The starting design is a nanobody aimed at a THAP-type domain-containing protein from the mussel Mytilus galloprovincialis.

Target sequence: MPKTCCAVGCQNHNMMLKSLSFHKFPKDQERFNLWLTALKRDRPDGTPWIPTKNSVVCNAHFISGKPSSDQTHPDYVPTLFNYNTNVSSKKQQQQKTSEAC

Starting nanobody: DVQLVESGGGSVQAGGSLRLSCAASGKIDDSDIMGWFRQAPGKEREGVAAGIEIYNYTYYADSVKGRFTVSLDNAENTVYLQMNSLKPEDTALYYCAAISDRDYYYFSAEDVNYWGQGTQVTVSS

Here is the predicted structure of the unmutated complex.
């Protein structure tokens, strides 16, 4: 039952490494919206991207390696993303992610 | 197979309110997107508002934010659109829409699986 991280540029899935963990989106409305904002998957025209019930974010995007439900904790929202580093690699990964997702 | 039936359209003066209803005849999963599109004469169909029950999430087009409210009632298998502070530019044929059977969801007309027949909303100045 492979699950692939839905963060842009991430190809981690649950069949690669046993130490990886994968976390579903929170159902709390405020936190859910914060996760959506952090992932930045909306289309440029503003069309919203909405996760499925099975969409996951892997541990690599959290400072402590897992999300926290504590609003004051830095892992309340995933934060570790490489959005600003390589435009050509980002374009290739975004294309693959759009097709796979 | 799902059939969507809209009701609640009509004519109202500017500043007025209307409430649209859309009853679904088939099973709608709480992970499906239910929502509303509209099409004014001579214009393309545009998304207005949408909701997805599993995340208690709603989306609104900028032109209707603060005036329109979408709500879902899974017990009644129904989606509603409350339209307040109506303007003449809200005049359009309003369609109920359902988006399902996707690995992800974008609220766009090309992803819609089921359309209603439309209900006319006319706002006079």
């Amino acid at each position: 039952m492979p699950k692939t991280c839905c963060a842009v540029g991430c190809q981690n899935h649950n069949m690669m490494l046993k130490s990886l963990s994968f976390h579903k989106f929170p159902k709390d409305q405020e936190r859910f919206n914060l996760w959506l904002t952090a992932l930045k998957r909306d289309r440029p025209d503003g069309t919203p991207w909405i996760p499925t019930k099975n969409s996951v974010v892997c541990n690599a995007h959290f400072i402590s390696g897992k999300p926290s439900s504590d609003q004051t904790h830095p892992d309340y929202v995933p934060t570790l993303f490489n959005y600003n580093t390589n435009v050509s690699s980002k374009k290739q990964q975004q294309q693959k992610t759009s097709e796979a997702c | 197979d799902v059939q969507l039936v809209e009701s609640g359209g009509g004519s109202v003066q500017a500043g007025g309110s209307l409430r649209l209803s859309c009853a679904a005849s088939g099973k709608i999963d709480d992970s499906d997107i239910m929502g509303w599109f509209r099409q004014a004469p001579g214009k393309e169909r545009e998304g207005v508002a949408a909701g997805i029950e599993i995340y208690n999430y709603t989306y609104y087009a900028d032109s209707v934010k603060g005036r329109f409210t979408v709500s879902l009632d899974n017990a009644e298998n129904t989606v509603y659109l409350q339209m307040n502070s109506l303007k003449p530019e809200d005049t359009a044929l309003y369609y109920c829409a359902a988006i399902s059977d996707r690995d992800y969801y974008y609220f766009s007309a090309e992803d819609v699986n089921y359309w209603g027949q439309g209900t006319q909303v006319t706002v006079s100045s």

Residues are numbered sequentially along each chain, without an antibody numbering scheme. All structures and outcomes here are predictions from a model, and none has been checked by experiment.

The nanobody sits mainly against a target loop running from R41 to K53. Its CDR3 follows that loop, with Y106 resting on the target's R43, T47, P48 and W49. In CDR2, Y55 and Y57 reach a hydrophobic patch around the target's helical F32, while CDR1 touches the target's I50 and K53. Each round makes replacements in the nanobody and compares the result with the parent sequence, meaning the best design so far.

The binder's S108, in CDR3, only grazes the target's R43. Is predicted binding worse or better with S108T? Neither; it is about the same. Threonine brushes the target's T47 as well, while the binder's E110 loses its salt bridge to R43. This peripheral spot seems to gain little from an extra methyl group, and the parent sequence stays.

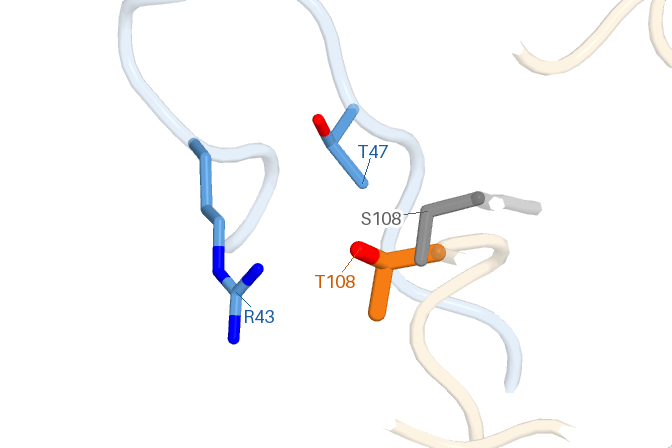
S108T beside the target's R43 and T47, with the old side chain gray, the new one orange and target residues blue. Only one of the repeated predictions is pictured each time, with dashes for its possible hydrogen bonds; a bond that most other predictions lack is treated as absent in the text.

The binder's Y105 pairs backbone to backbone with the target's I50 and leans on T52. Its neighbour Y106 covers the target's R43, T47, P48 and W49 and hydrogen-bonds to the backbone of R41. Does Y105R+Y106L improve the modelled fit? No, predicted binding worsens. The model cannot place this variant reliably. Losing adjacent aromatic rings may strip away too much packing, though either replacement could be responsible.

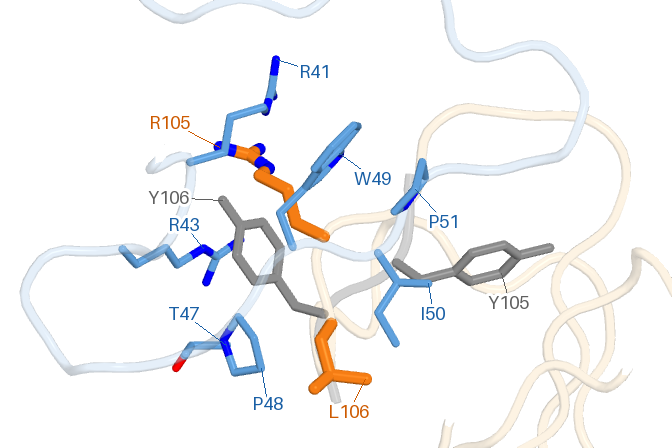
Y105R+Y106L with the target's R41, R43 and T47 through P51.

In CDR2, Y55 nestles among the target's F25, F32, P51 and T52 and hydrogen-bonds to the T52 backbone, while Y59 rests on the target's P48. True or false: Y55R+Y59W would favor binding in the model? False; it is predicted to disfavor binding, and no dependable pose emerges. Arginine may suit the hydrophobic patch poorly, or tryptophan may be too bulky beside P48.

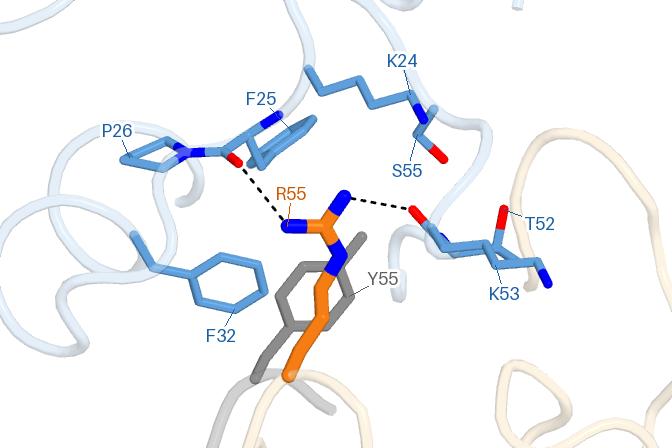
Y55R with the target's F25, P26, F32 and T52.

The binder's I33, in CDR1, touches the target's I50, the same residue whose backbone pairs with Y105. Could I33V+Y105R cost the binder some of its grip? No, the predicted grip tightens, and this becomes the parent sequence. V33 still touches I50. R105 keeps the backbone pairing, packs against I50 and adds a hydrogen bond to the target's P51 backbone. The binder's D101 now engages the target's T52 and K53, although Y55 and Y104 give up some packing. The new polar contacts may explain the gain, which belongs to the pair. Since R105 is acceptable here, Y106L looks the likelier cause of the earlier setback.

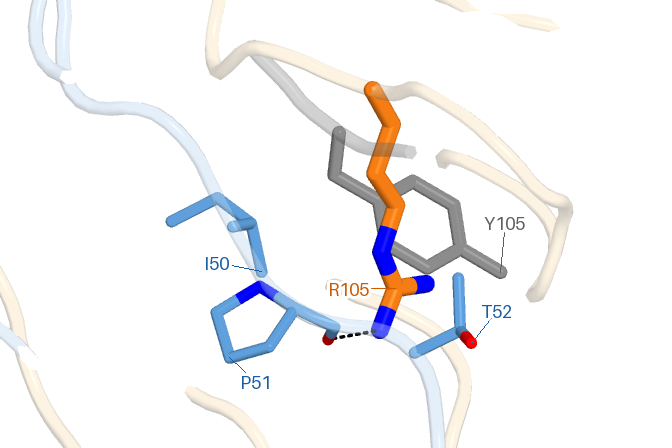
Y105R with the target's I50, P51 and T52.

The binder's Y106 still spreads over the target's R43 and T47 through W49 and bonds to the R41 backbone. Is predicted binding worse or better with Y106P? Much worse, and the model finds no convincing arrangement. Proline probably cannot cover the surface that an aromatic ring does, and it may also distort CDR3.

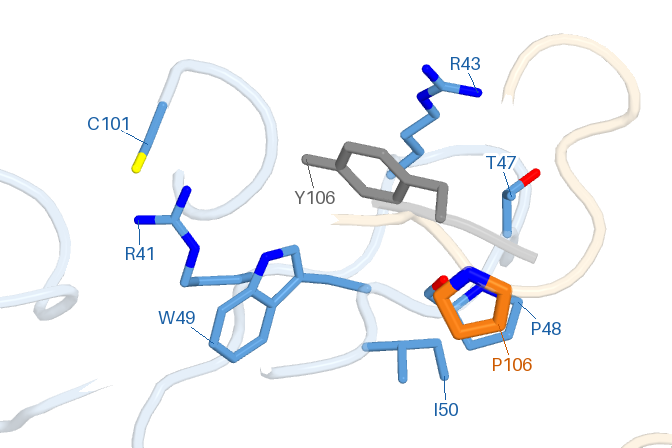
Y106P laid onto the earlier design's pose, with the target's R41, R43 and T47 through I50.

In CDR2, N56 lies against the target's Q29 and hydrogen-bonds to it through its own backbone. Does N56D improve complementarity? No, predicted binding is essentially unchanged. Aspartate keeps both interactions, and the binder's Y104 picks up contact with the target's R41. A bond made by the backbone plausibly cares little about the side chain. The parent keeps N56.

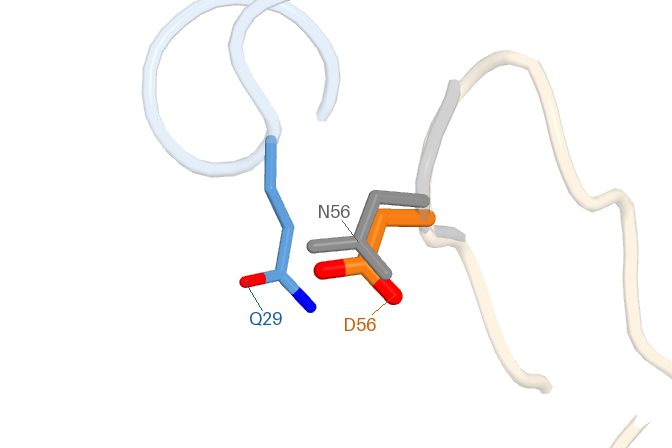
N56D beside the target's Q29.

The binder's F107 packs against the target's P48 and pairs with its backbone, while S108 skims the target's R43 and T47. True or false: F107N+S108Y would favor binding in the model? False; it is predicted to disfavor binding strongly, leaving no reliable pose. Asparagine may be a poor substitute for a ring against proline, or tyrosine may crowd position 108.

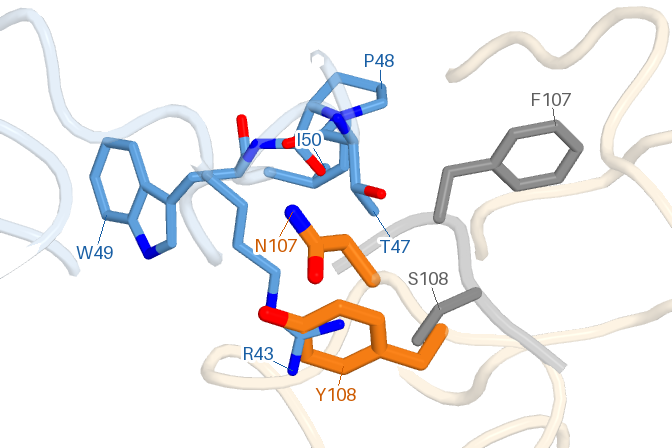
F107N+S108Y laid onto the earlier design's pose, with the target's R43, T47, P48 and W49.

In CDR3, Y104 makes only glancing contact with the target's R41 and W49. Could Y104D loosen the binder's hold? No, the predicted hold tightens, and D104 joins the parent sequence. It forms a salt bridge with R41. Elsewhere the binder's Y55 regains the target's P51, and the binder's I52 slips off the target's I50. A short polar side chain that engages the arginine appears more useful than a large ring that hardly reaches anything.

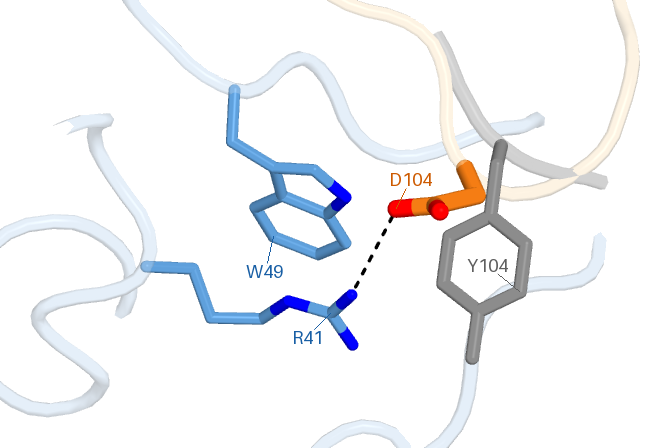
Y104D with the target's R41 and W49.

The binder's D101, also in CDR3, lies against the target's T52 and K53 and hydrogen-bonds to the K53 backbone. Is predicted binding worse or better with D101Y? Worse. Tyrosine finds no lasting contact with the target. CDR2 shifts its contacts too, with I54 trading the target's K53 for K27 and Y55 trading P51 for P26. The likely lesson is that this spot suits a compact residue able to stay against T52.

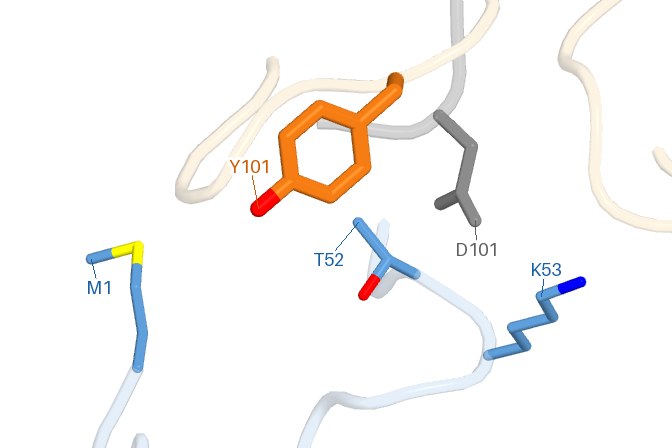
D101Y with the target's T52 and K53.

The binder's N56 now bonds to the target's Q29 through both backbone and side chain, and Y106 retains its broad footprint and its bond to the target's R41 backbone. Does N56R+Y106F improve the fit? No, predicted binding stays about level, so the parent stands. R56 keeps the backbone bond and packing with Q29 but loses the side-chain bond. F106 covers the same target residues as tyrosine without bonding to R41. This suggests that the ring matters more than its hydroxyl.

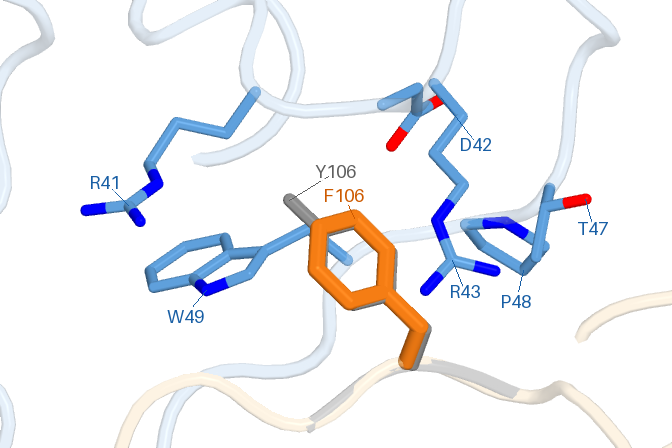
Y106F with the target's R41, R43, T47, P48 and W49.

The binder's Y59 rests on the target's P48, and S108 remains at the fringe near R43 and T47. True or false: Y59K+S108Q would favor binding in the model? False; predicted binding falls sharply, and the complex has no trustworthy pose. Losing the ring against P48 is a plausible cause, but glutamine's greater length could also contribute.

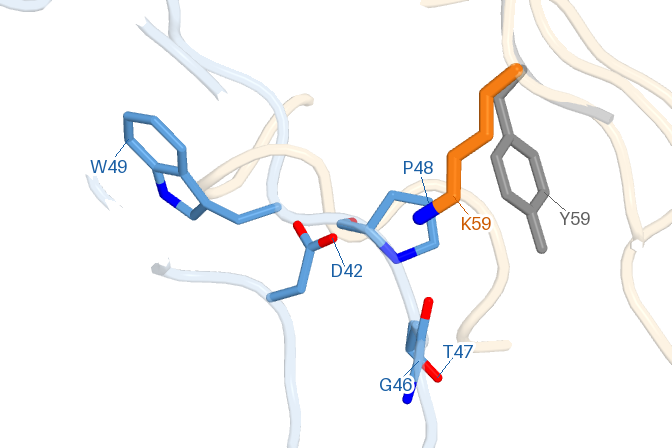
Y59K laid onto the earlier design's pose, with the target's G46, T47, P48 and W49.

In CDR1, S31 touches the target's K53, whose backbone hydrogen-bonds with the binder's D101, itself lying against T52 and K53. Could S31D+D101P cost the binder some grip? No, the predicted grip tightens, and both replacements enter the parent sequence. D31 packs against T52 and K53 and takes over the bond to the K53 backbone, while P101 stays on T52. CDR2 gains contacts with the target's P26, K27 and I50, though N56 loses its side-chain bond and R105 some packing. Aspartate may be better placed at 31, and proline may steady CDR3, but their shares cannot be separated.

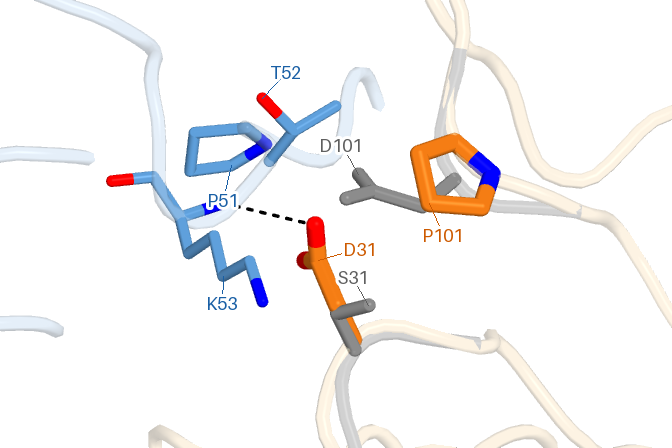
S31D+D101P with the target's P51, T52 and K53.

The binder's Y106 bonds to the backbone of the target's R41 and lies across R43, T47, P48 and W49. Is predicted binding worse or better with Y106D? Far worse. Aspartate forms a salt bridge with R43 but abandons the rest of that surface, while the binder's R105 gains contact with the target's T52. A charge pair apparently cannot repay the loss of broad ring packing.

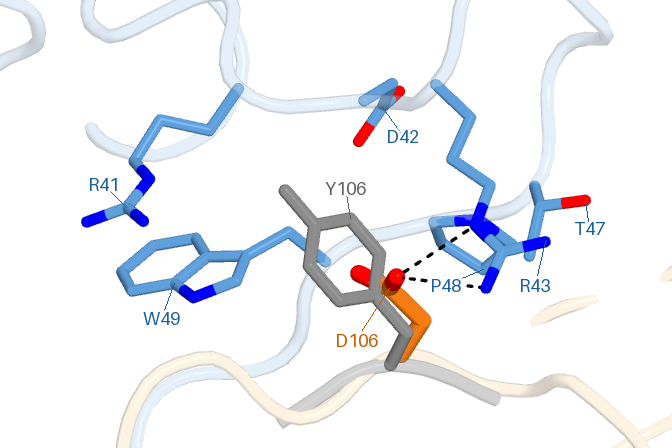
Y106D with the target's R41, R43, T47, P48 and W49.

The binder's Y55 now contacts the target's F25, P26, K27, F32, P51 and T52, and F107 holds P48 by both ring and backbone. Does Y55P+F107L improve complementarity? No, predicted binding worsens greatly, and the model settles on no clear pose. Proline would probably leave much of the Y55 site empty, and leucine lacks a flat face for P48. Either could account for the result.

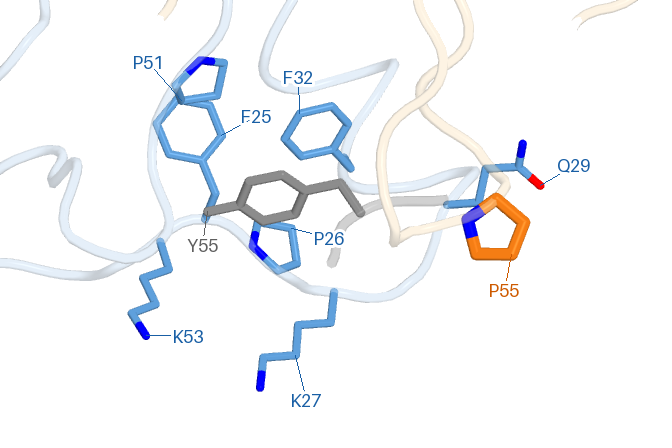
Y55P laid onto the earlier design's pose, with the target's F25, P26, K27, F32 and P51.

The binder's D31 touches the target's T52 and K53 and bonds to the K53 backbone, whereas R102, in CDR3, just brushes T52. True or false: D31S+R102G would favor binding in the model? False; it is predicted to disfavor binding heavily. Serine retains only packing on K53, and glycine still grazes T52. The binder's I54 and Y55 lose contacts along the target's P51 to K53, although N56 regains its bond to Q29. With P101 in place, removing D31 may leave this end poorly anchored, and glycine could also slacken CDR3.

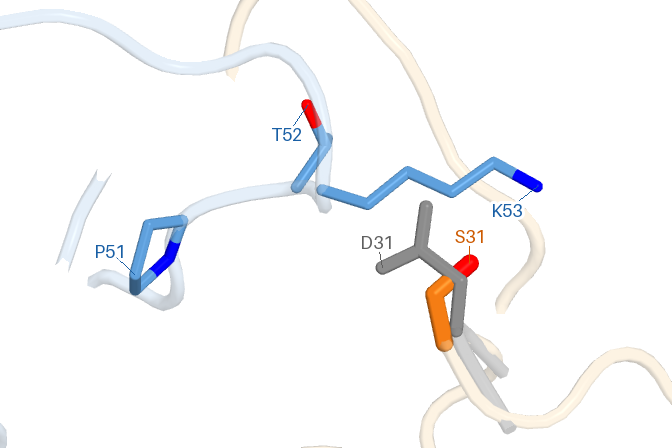
D31S with the target's P51, T52 and K53.

The binder's D104 makes a salt bridge with the target's R41 and a hydrogen bond with W49, close to where Y106 covers the loop. Could D104N+Y106H weaken the grip? No, the predicted grip stays much as before, and the parent is retained. N104 hydrogen-bonds to R41 but lets go of W49, and H106 reproduces the tyrosine's contacts. It seems that another flat ring can serve at 106, and that in this pairing 104 can manage without a charge.

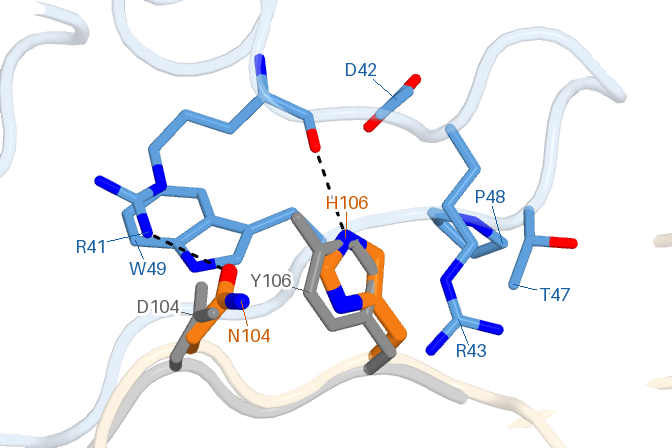
D104N+Y106H with the target's R41, R43, T47, P48 and W49.

In the parent, D104 engages the target's R41 and W49, and F107 lies against the target's P48. Is predicted binding worse or better with D104Q+F107S? Much worse, with no credible pose. Since a neutral residue was tolerated at 104, suspicion falls on the lost phenylalanine, though glutamine may simply be too long.

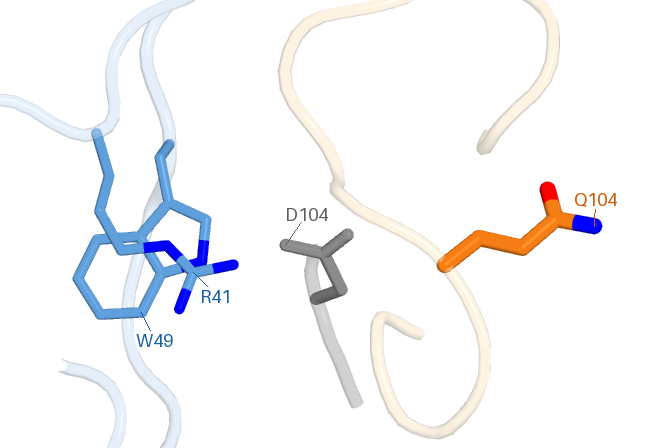
D104Q laid onto the earlier design's pose, with the target's R41 and W49.

The binder's Y59 touches the target only at P48. Does Y59P improve the fit? No, predicted binding drops steeply, and the model cannot position the binder with confidence. Proline removes the aromatic face and may also disturb the strand at the end of CDR2, so the loss could reflect packing, shape or both.

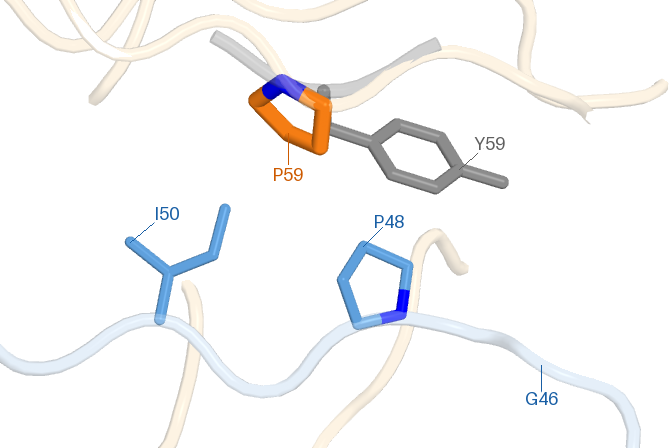
Y59P laid onto the earlier design's pose, with the target's G46, P48 and I50.

The best design overall carries S31D+I33V+D101P+Y104D+Y105R. It is predicted to bind far better than the start, although confidence in its interface is only moderate.

Final nanobody: DVQLVESGGGSVQAGGSLRLSCAASGKIDDDDVMGWFRQAPGKEREGVAAGIEIYNYTYYADSVKGRFTVSLDNAENTVYLQMNSLKPEDTALYYCAAISPRDDRYFSAEDVNYWGQGTQVTVSS

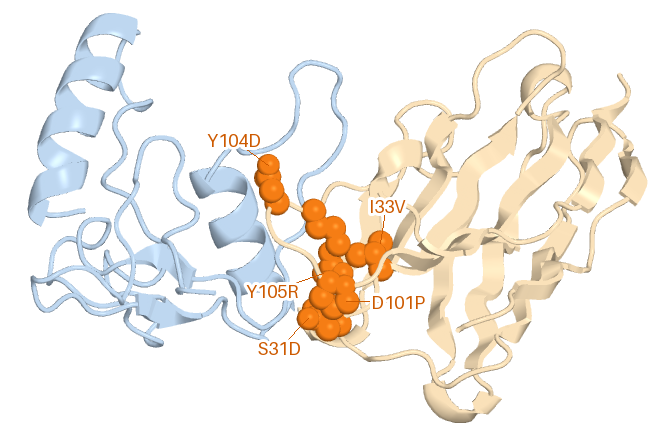
The whole final complex, with the target pale blue, the binder pale orange and side chains that differ from the start as orange spheres.

For this target, the predictions favor an aromatic core with polar residues around it. The binder's position 106 needs a flat ring over the target's R43 and T47 through W49, and tyrosine, phenylalanine and histidine all appear acceptable. The binder's Y59 and F107 belong against the target's P48, and Y55 and Y57 in the patch around F32, though the evidence for 55 and 107 comes from paired replacements and 57 was never varied. The backbones of binder positions 105 and 107 should stay paired with the target's I50 and P48.

Around that core, the predictions favor a short polar residue at 104 facing the target's R41, R105 together with V33 near the target's I50, and D31 together with P101 near its T52 and K53. Position 56 tolerates either charge, and 108 is safest kept small. They argue against proline at 59 or 106, a bulky ring at 101, and giving up broad aromatic packing for a salt bridge.